The target is macrophage migration inhibitory factor from the frog Xenopus laevis. The site is a mostly helical surface where charged and polar side chains mix with a few hydrophobic ones.

Target sequence: PVFTIRTNVCRDSVPDTLLSDLTKQLAKATGKPAEYIAIHIVPDQIMSFGDSTDPCAVCSLCSIGKIGGPQNKSYTKLLCDILTKQLNIPANRVYINYYDLNAANVGWNGSTFA

Starting antibody Fv: VH: EVTLKESGPALVKPTQTLTLTCTFSGFSLSTPNVEAGWIRQPPGKALEWLANIKNNDNKDYNPSLKNRLTISKDTSKNQVVLTMTNMDPVDTATYYCARIKDFALDVWGQGTMVTVSS VL: DIQMTQSPSSLSASVGDRVTITCLASEDVLDYLAWYQQKPGKAPKLLIYAADNLQSGVPSRFSGSGSGTDYTLTISSLQPEDFATYYCQQVLSTSETFGGGTKVEIK

Co-folded model of the target and the binder:
Amino acid sequence: PVFTIRTNVCRDSVPDTLLSDLTKQLAKATGKPAEYIAIHIVPDQIMSFGDSTDPCAVCSLCSIGKIGGPQNKSYTKLLCDILTKQLNIPANRVYINYYDLNAANVGWNGSTFA
Amino acid sequence: EVTLKESGPALVKPTQTLTLTCTFSGFSLSTPNVEAGWIRQPPGKALEWLANIKNNDNKDYNPSLKNRLTISKDTSKNQVVLTMTNMDPVDTATYYCARIKDFALDVWGQGTMVTVSS
Amino acid sequence: DIQMTQSPSSLSASVGDRVTITCLASEDVLDYLAWYQQKPGKAPKLLIYAADNLQSGVPSRFSGSGSGTDYTLTISSLQPEDFATYYCQQVLSTSETFGGGTKVEIK
């Protein structure tokens, strides 16, 4: 799985623990091995949410399976809690887009997962 | 070696405002990803969290005490200050300051006992 | 507000015993949980952070475990110097809360 955060939070305000915490919690929540989880944090972005430049984030979670209505509600809760705790972004200023990928469309280690 | 020391009055009368200062030694409050906090403990009772102040000056307060508490820091003096208004005898406690690192209170001051009495 | 229920409130044990203290959170705290030891008349001391990480300088007989809402502090072989009160703290929410404490008495 790949989780990406795009945010207007400054790089200096991103805690050192954020990458490892996201990896740990997503591994638990998805059941996917931690070594297959990639986290990408993109700080210092020009962004608005609801015509405000207050702290906000636009995120995506891409996974082969483990994407669905009930699962996504659970992911949204845990990810918003982490973003609030570590980046001080209110949950109502976060969007997370979920993508259920086909194994044939994901490349890794010189091949696909098909 | 990192040490913290609380200073302030030992005795406060009801309705008065308490001001406590925490002085950090061996560590700079300007360090990224480090916060400071205040905790109190009434005699014989459990620990109660009061307030945190983050490196970016964001503050969190115990909601039951939010309108009575103010936390601030002076990085030039390496100090964190807690102000608590309208003191009452039930506020009698030992007050601790602590450093927050990795989301835990990893270094504590020795504490200062504050008695609220007429 | 996340409530922390710590149990037992007190216990008596002999030197060498395995001691287990539990904290139950009212909701998932995502391993944002710390354990502290406090001896009479002294400031608390951090033992465990992030649910299961041992703080530098803390003896290896102390360990933390659990996830979600259920967390445990274990002392594998109780020593005379472990007579103390132990507290858990959730640090996920902006209203951080401590458990009520567990007093450990040596028989």

Binder residues are marked heavy or light and numbered sequentially along each chain. All structures and outcomes here are computed, and none is measured in an experiment.

## Mutant 1

Q: With the starting design as the template, what comes of glutamate in place of light Asp31 and alanine in place of light Ser95?

A: The pair probably underperforms in silico. Neither design has a reliable placement on the target, so contacts cannot say why.

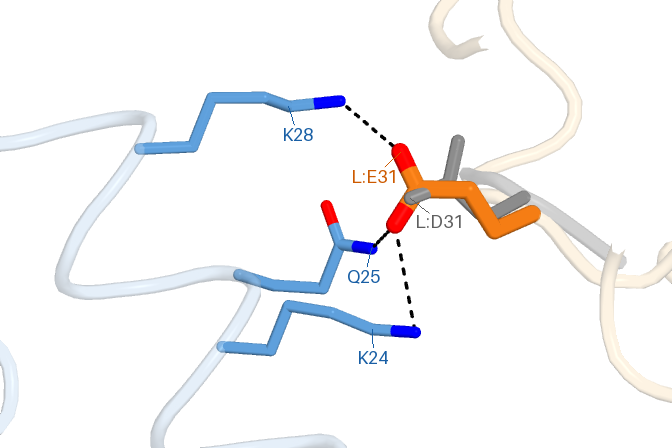
Light Asp31 (gray) becomes glutamate (orange), with target Lys24, Gln25 and Lys28 in blue. Here and below, any dashes link polar atoms that lie close in one sampled model; the text follows the consensus of the predictions, so the two can differ.

## Mutant 2

Q: What about lysine in place of heavy Asn56 and phenylalanine in place of light Leu92?

A: This mutant is predicted to bind more weakly. It adds charge and aromatic bulk, but where either lands is uncertain.

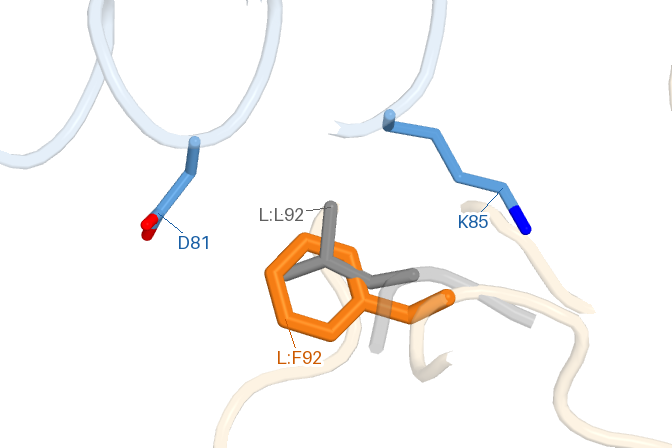
Phenylalanine in place of light Leu92, with target Asp81 and Lys85.

## Mutant 3

Q: How does tryptophan fare in place of both heavy Asn33 and light Val91?

A: The pair is expected to hurt. Two large rings may be hard to accommodate, though no dependable structure confirms this.

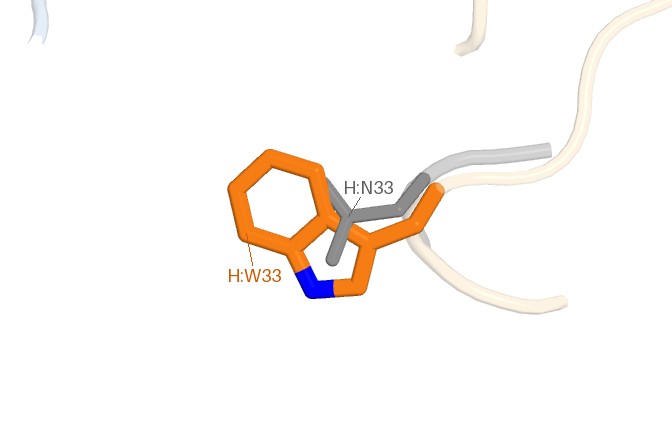
Tryptophan in place of heavy Asn33, with the old binder overlaid on the new pose.

## Mutant 4

Q: What does glutamate in place of light Asp31 do alone?

A: Predicted affinity stays about the same, and the template stands. Extending the acid by one carbon leaves the binding mode unresolved.

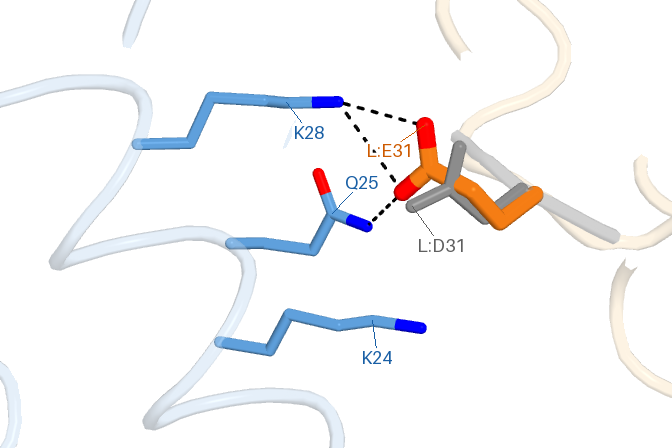
Glutamate in place of light Asp31, with target Lys24, Gln25 and Lys28.

## Mutant 5

Q: What follows from asparagine in place of heavy Asp102 and tryptophan in place of light Glu96?

A: Together they are expected to reduce affinity. Two negative charges disappear, but neither substitution can be singled out.

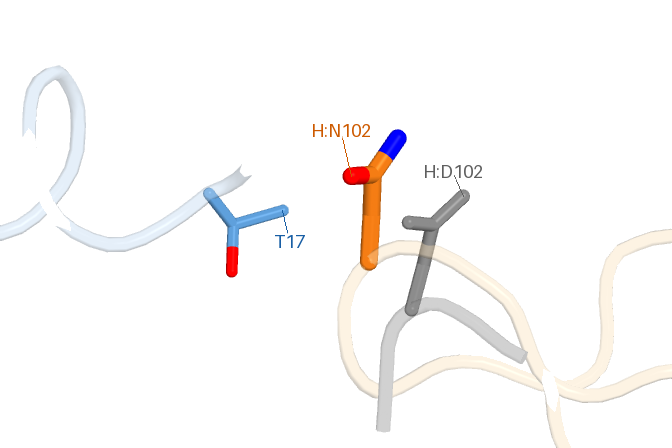
Asparagine in place of heavy Asp102, with target Thr17.

## Mutant 6

Q: How about aspartate in place of heavy Phe103 and arginine in place of light Tyr32?

A: The mutant underperforms in silico. Trading two rings for charges may sacrifice packing surface, although the geometry is too uncertain to tell.

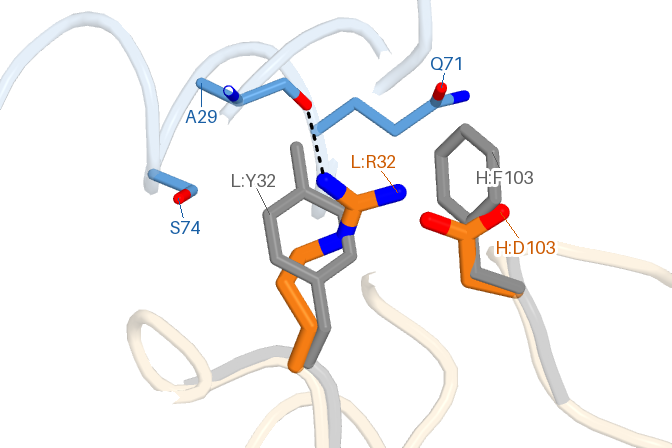
New light Arg32 and heavy Asp103, with the old binder overlaid and target Ala29, Gln71 and Ser74 drawn.

## Mutant 7

Q: What happens with arginine in place of heavy Asn56 and tryptophan in place of light Leu92?

A: Weaker binding is predicted. This repeats mutant 2's pairing of a positive charge and an aromatic ring, again without trustworthy contacts.

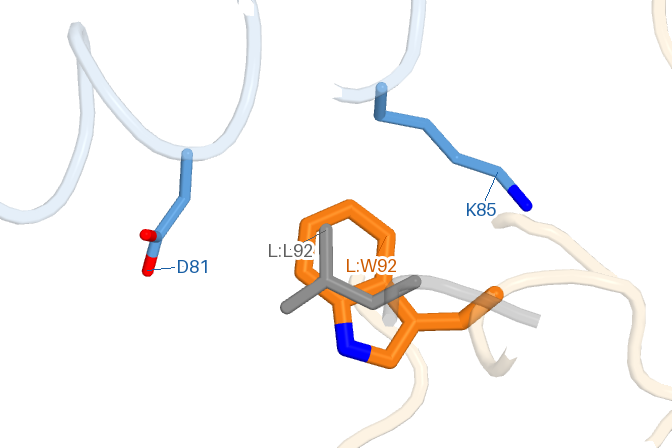
Tryptophan in place of light Leu92, with target Asp81 and Lys85.

## Mutant 8

Q: What of methionine in place of heavy Phe103 and phenylalanine in place of light Tyr32?

A: These substitutions are expected to hurt. Taken with mutant 6, they suggest that the heavy Phe103 ring, the light Tyr32 hydroxyl or both matter.

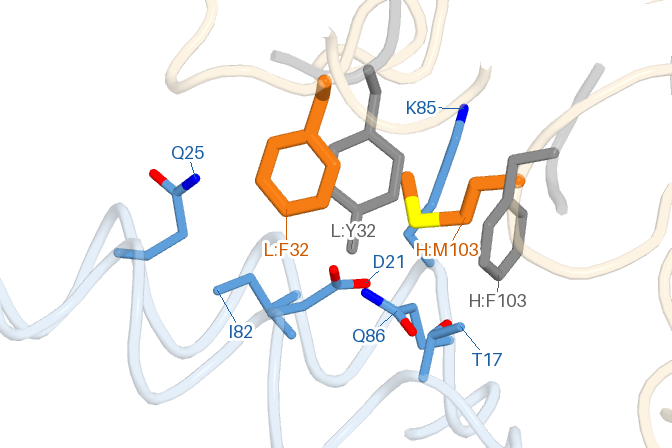
New light Phe32 and heavy Met103, with target residues including Asp21, Lys85 and Gln86.

## Mutant 9

Q: How does asparagine in place of heavy Asp60 combine with glutamate in place of light Asp31?

A: The mutant is predicted to bind slightly more tightly and becomes the template. A credible pose emerges, in which light Glu31 forms a hydrogen bond with target Gln25 and a salt bridge with target Lys28. Heavy Asn60 makes no lasting contact. Since the glutamate alone changes little, the gain seems to depend on heavy Asn60, alone or in combination.

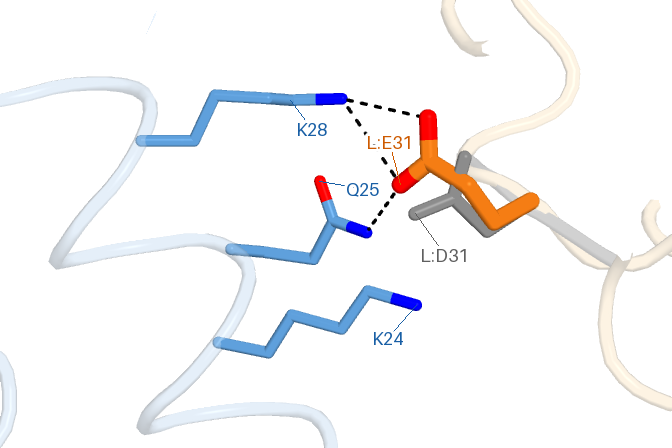
Glutamate in place of light Asp31, with target Lys24, Gln25 and Lys28.

## Mutant 10

Q: What comes of glycine in place of heavy Asn33 and isoleucine in place of light Val29?

A: The mutant roughly matches the template in silico and is not kept. Glycine gives up packing against target Pro15, while light position 29 stays off the target. New contacts elsewhere, including a hydrogen bond from heavy Asn58 to target Asn88, may compensate.

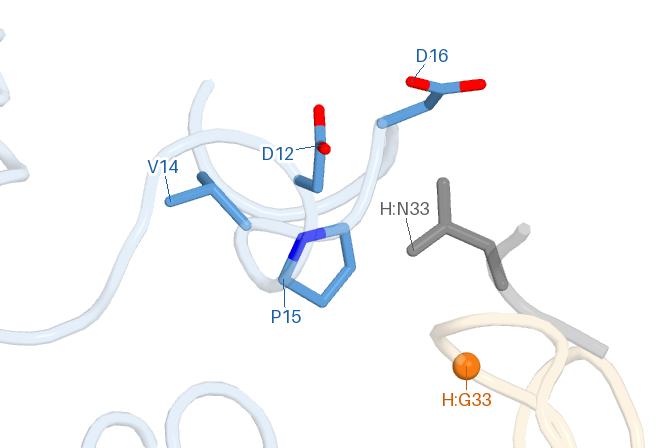
Glycine in place of heavy Asn33, with target Asp12, Val14, Pro15 and Asp16.

## Mutant 11

Q: What about asparagine in place of heavy Asp102 with isoleucine in place of light Val29?

A: This pair is expected to enhance affinity and is carried forward. The contacts do not explain it: before and after, heavy position 102 only grazes target Thr17, and light position 29 has no stable target partner. Both substitutions appear in earlier pairs without a gain, so neither earns sole credit.

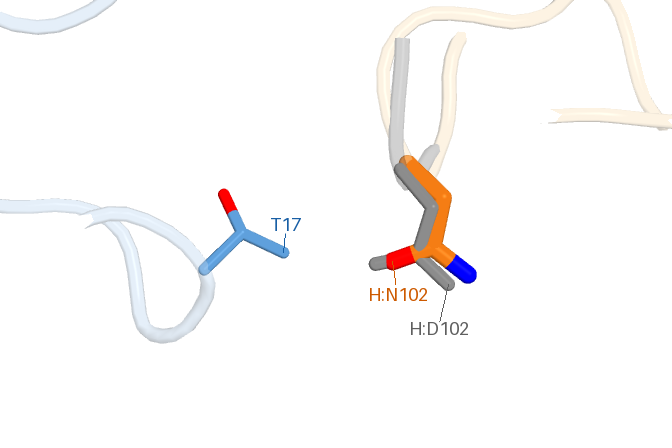
Asparagine in place of heavy Asp102, with target Thr17.

## Mutant 12

Q: How do glycine in place of heavy Asn33 and serine in place of heavy Ala104 fare?

A: They are expected to help slightly, and both join the template. Glycine sheds glancing contacts with target Asp12, Val14, Pro15 and Asp16, and neither residue at heavy position 104 consistently reaches the target. The benefit may come through loop shape.

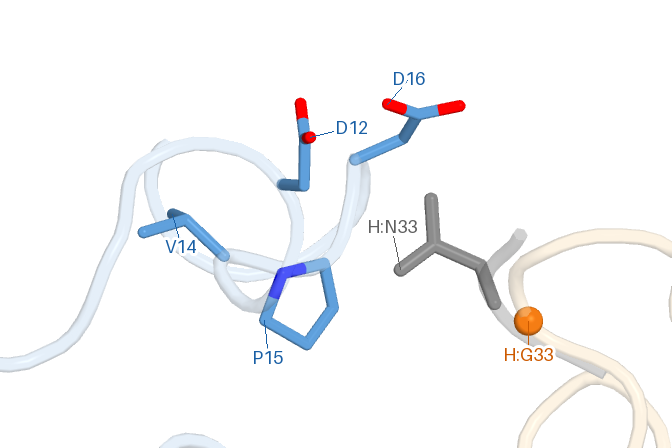
Glycine in place of heavy Asn33, with target Asp12, Val14, Pro15 and Asp16.

## Mutant 13

Q: What follows from threonine in place of heavy Lys54 and tryptophan in place of light Val91?

A: The mutant is predicted to bind far more weakly. In the template, heavy Lys54 hydrogen-bonds to target Asn88 and the backbone of target Lys85, and the light Val91 backbone also bonds to that target lysine. The mutant has no reliable pose. Light Trp91 also features in mutant 3, suggesting crowding, but is never tested alone.

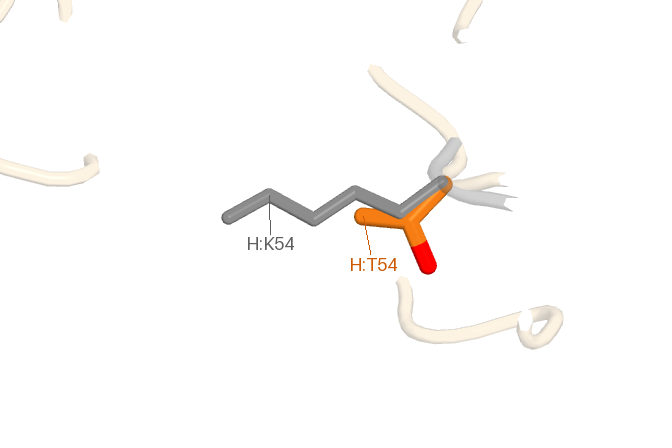
Threonine in place of heavy Lys54, with the old binder overlaid on the new pose.

## Mutant 14

Q: What happens with isoleucine in place of heavy Lys54 and leucine in place of heavy Phe103?

A: Expected affinity hardly moves, so the template stays. Isoleucine cannot make the lysine's hydrogen bonds and only brushes target Asn88. Leucine skims target Lys85 and Gln86, where the ring had packed. New contacts, heavy Asn55 with target Ser13 and light Tyr32 with target Asp21, may offset these losses.

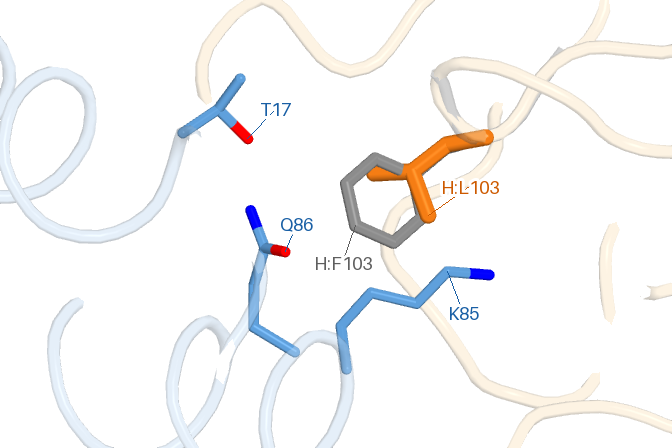
Leucine in place of heavy Phe103, with target Thr17, Lys85 and Gln86.

## Mutant 15

Q: What does alanine in place of heavy Ser104 do?

A: This reversion probably underperforms in silico, so serine stays. Neither residue holds a target contact, and light Tyr32 even gains packing against target Asp21. The serine hydroxyl may support the loop itself.

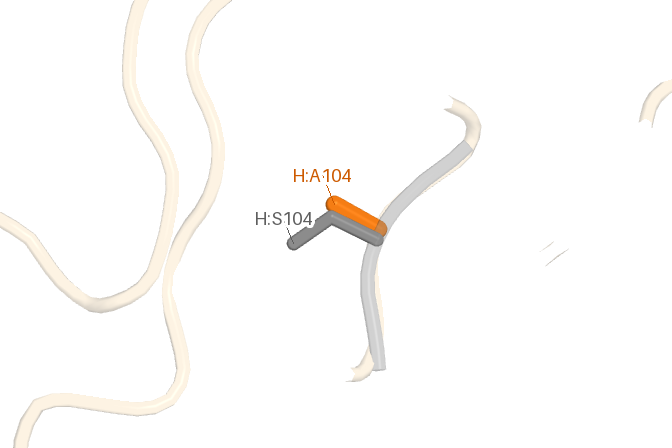
Alanine in place of heavy Ser104.

## Mutant 16

Q: And alanine in place of heavy Leu105?

A: Tighter binding is predicted, and this mutant becomes the template. Neither side chain steadily touches the target, so the smaller one may let neighbouring loops settle better. Light Tyr32 gains packing against target Asp21, but it also does so in mutants 14 and 15, making that an insufficient explanation.

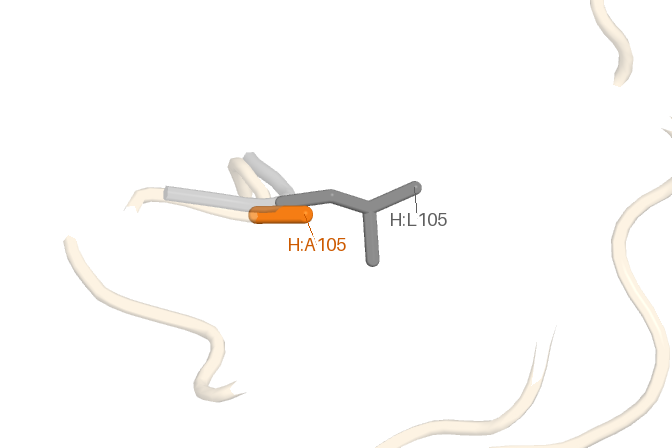
Alanine in place of heavy Leu105.

## Mutant 17

Q: What comes of histidine in place of light Leu30 and glutamine in place of light Val91?

A: The pair is expected to reduce affinity and is not kept. The backbone hydrogen bonds of these positions, to target Gln25 and Lys85 respectively, survive. However, leucine nestles against target Gln25, Leu78 and Ile82, whereas the more polar histidine packs only against Leu78. Hydrogen bonds from light Glu31 to target Gln25 and light Tyr32 to target Gln86 also vanish. New contacts, such as light Thr94 against target Thr84, apparently fail to compensate.

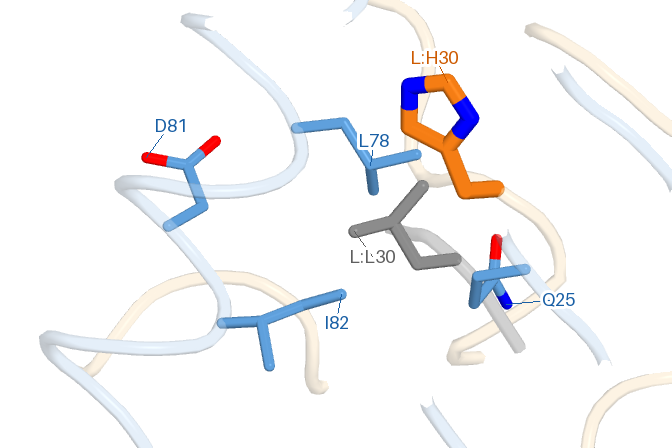
Histidine in place of light Leu30, with target Gln25, Leu78, Asp81 and Ile82.

## The design and its interface

Mutant 16 is the overall best and far outperforms the start in silico. It carries heavy Gly33, Asn60, Asn102, Ser104 and Ala105, plus light Ile29 and Glu31.

Final sequence: VH: EVTLKESGPALVKPTQTLTLTCTFSGFSLSTPGVEAGWIRQPPGKALEWLANIKNNDNKNYNPSLKNRLTISKDTSKNQVVLTMTNMDPVDTATYYCARIKNFSADVWGQGTMVTVSS VL: DIQMTQSPSSLSASVGDRVTITCLASEDILEYLAWYQQKPGKAPKLLIYAADNLQSGVPSRFSGSGSGTDYTLTISSLQPEDFATYYCQQVLSTSETFGGGTKVEIK

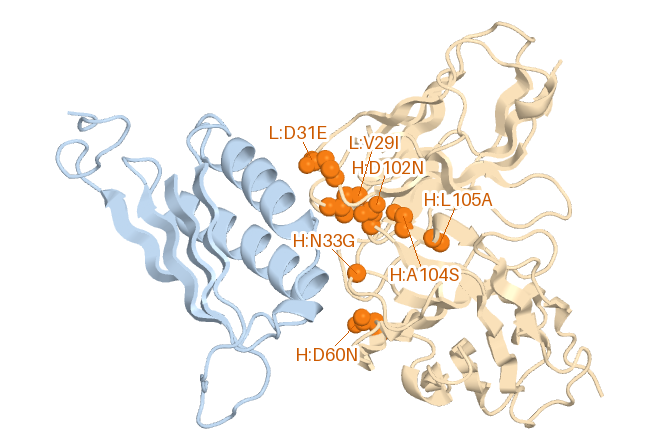
The final complex, with the target pale blue, the binder pale orange and substituted side chains as orange spheres.

In this interface, modelled with moderate confidence, the predictions favor acids facing the target's lysines: light Glu31 for Lys24 and Lys28, light Glu96 for Lys85, and light Glu27 for Lys77, although Glu27 also lies near the like charge of target Asp81.

They favor hydrophobic light Leu30 against target Leu78 and Ile82, and aromatic heavy Phe103 and light Tyr32 around target Lys85, with the tyrosine hydrogen-bonding to target Asp21 and Gln86. Light Leu92 rests against target Asp81, and the light Val91 backbone bonds to target Lys85. Polar heavy Lys54 and Asn56 bond to target Asn88 and Ser13 respectively, though heavy Lys54 and Phe103 can be jointly replaced by aliphatic residues at little predicted cost.

Away from direct contact, the predictions favor small side chains: alanine at heavy position 105 and probably serine at 104. On the evidence of paired substitutions only, they disfavor aromatic bulk at light positions 91 and 92, positive charge at heavy position 56, histidine at light position 30, and replacing light Tyr32 or Glu96.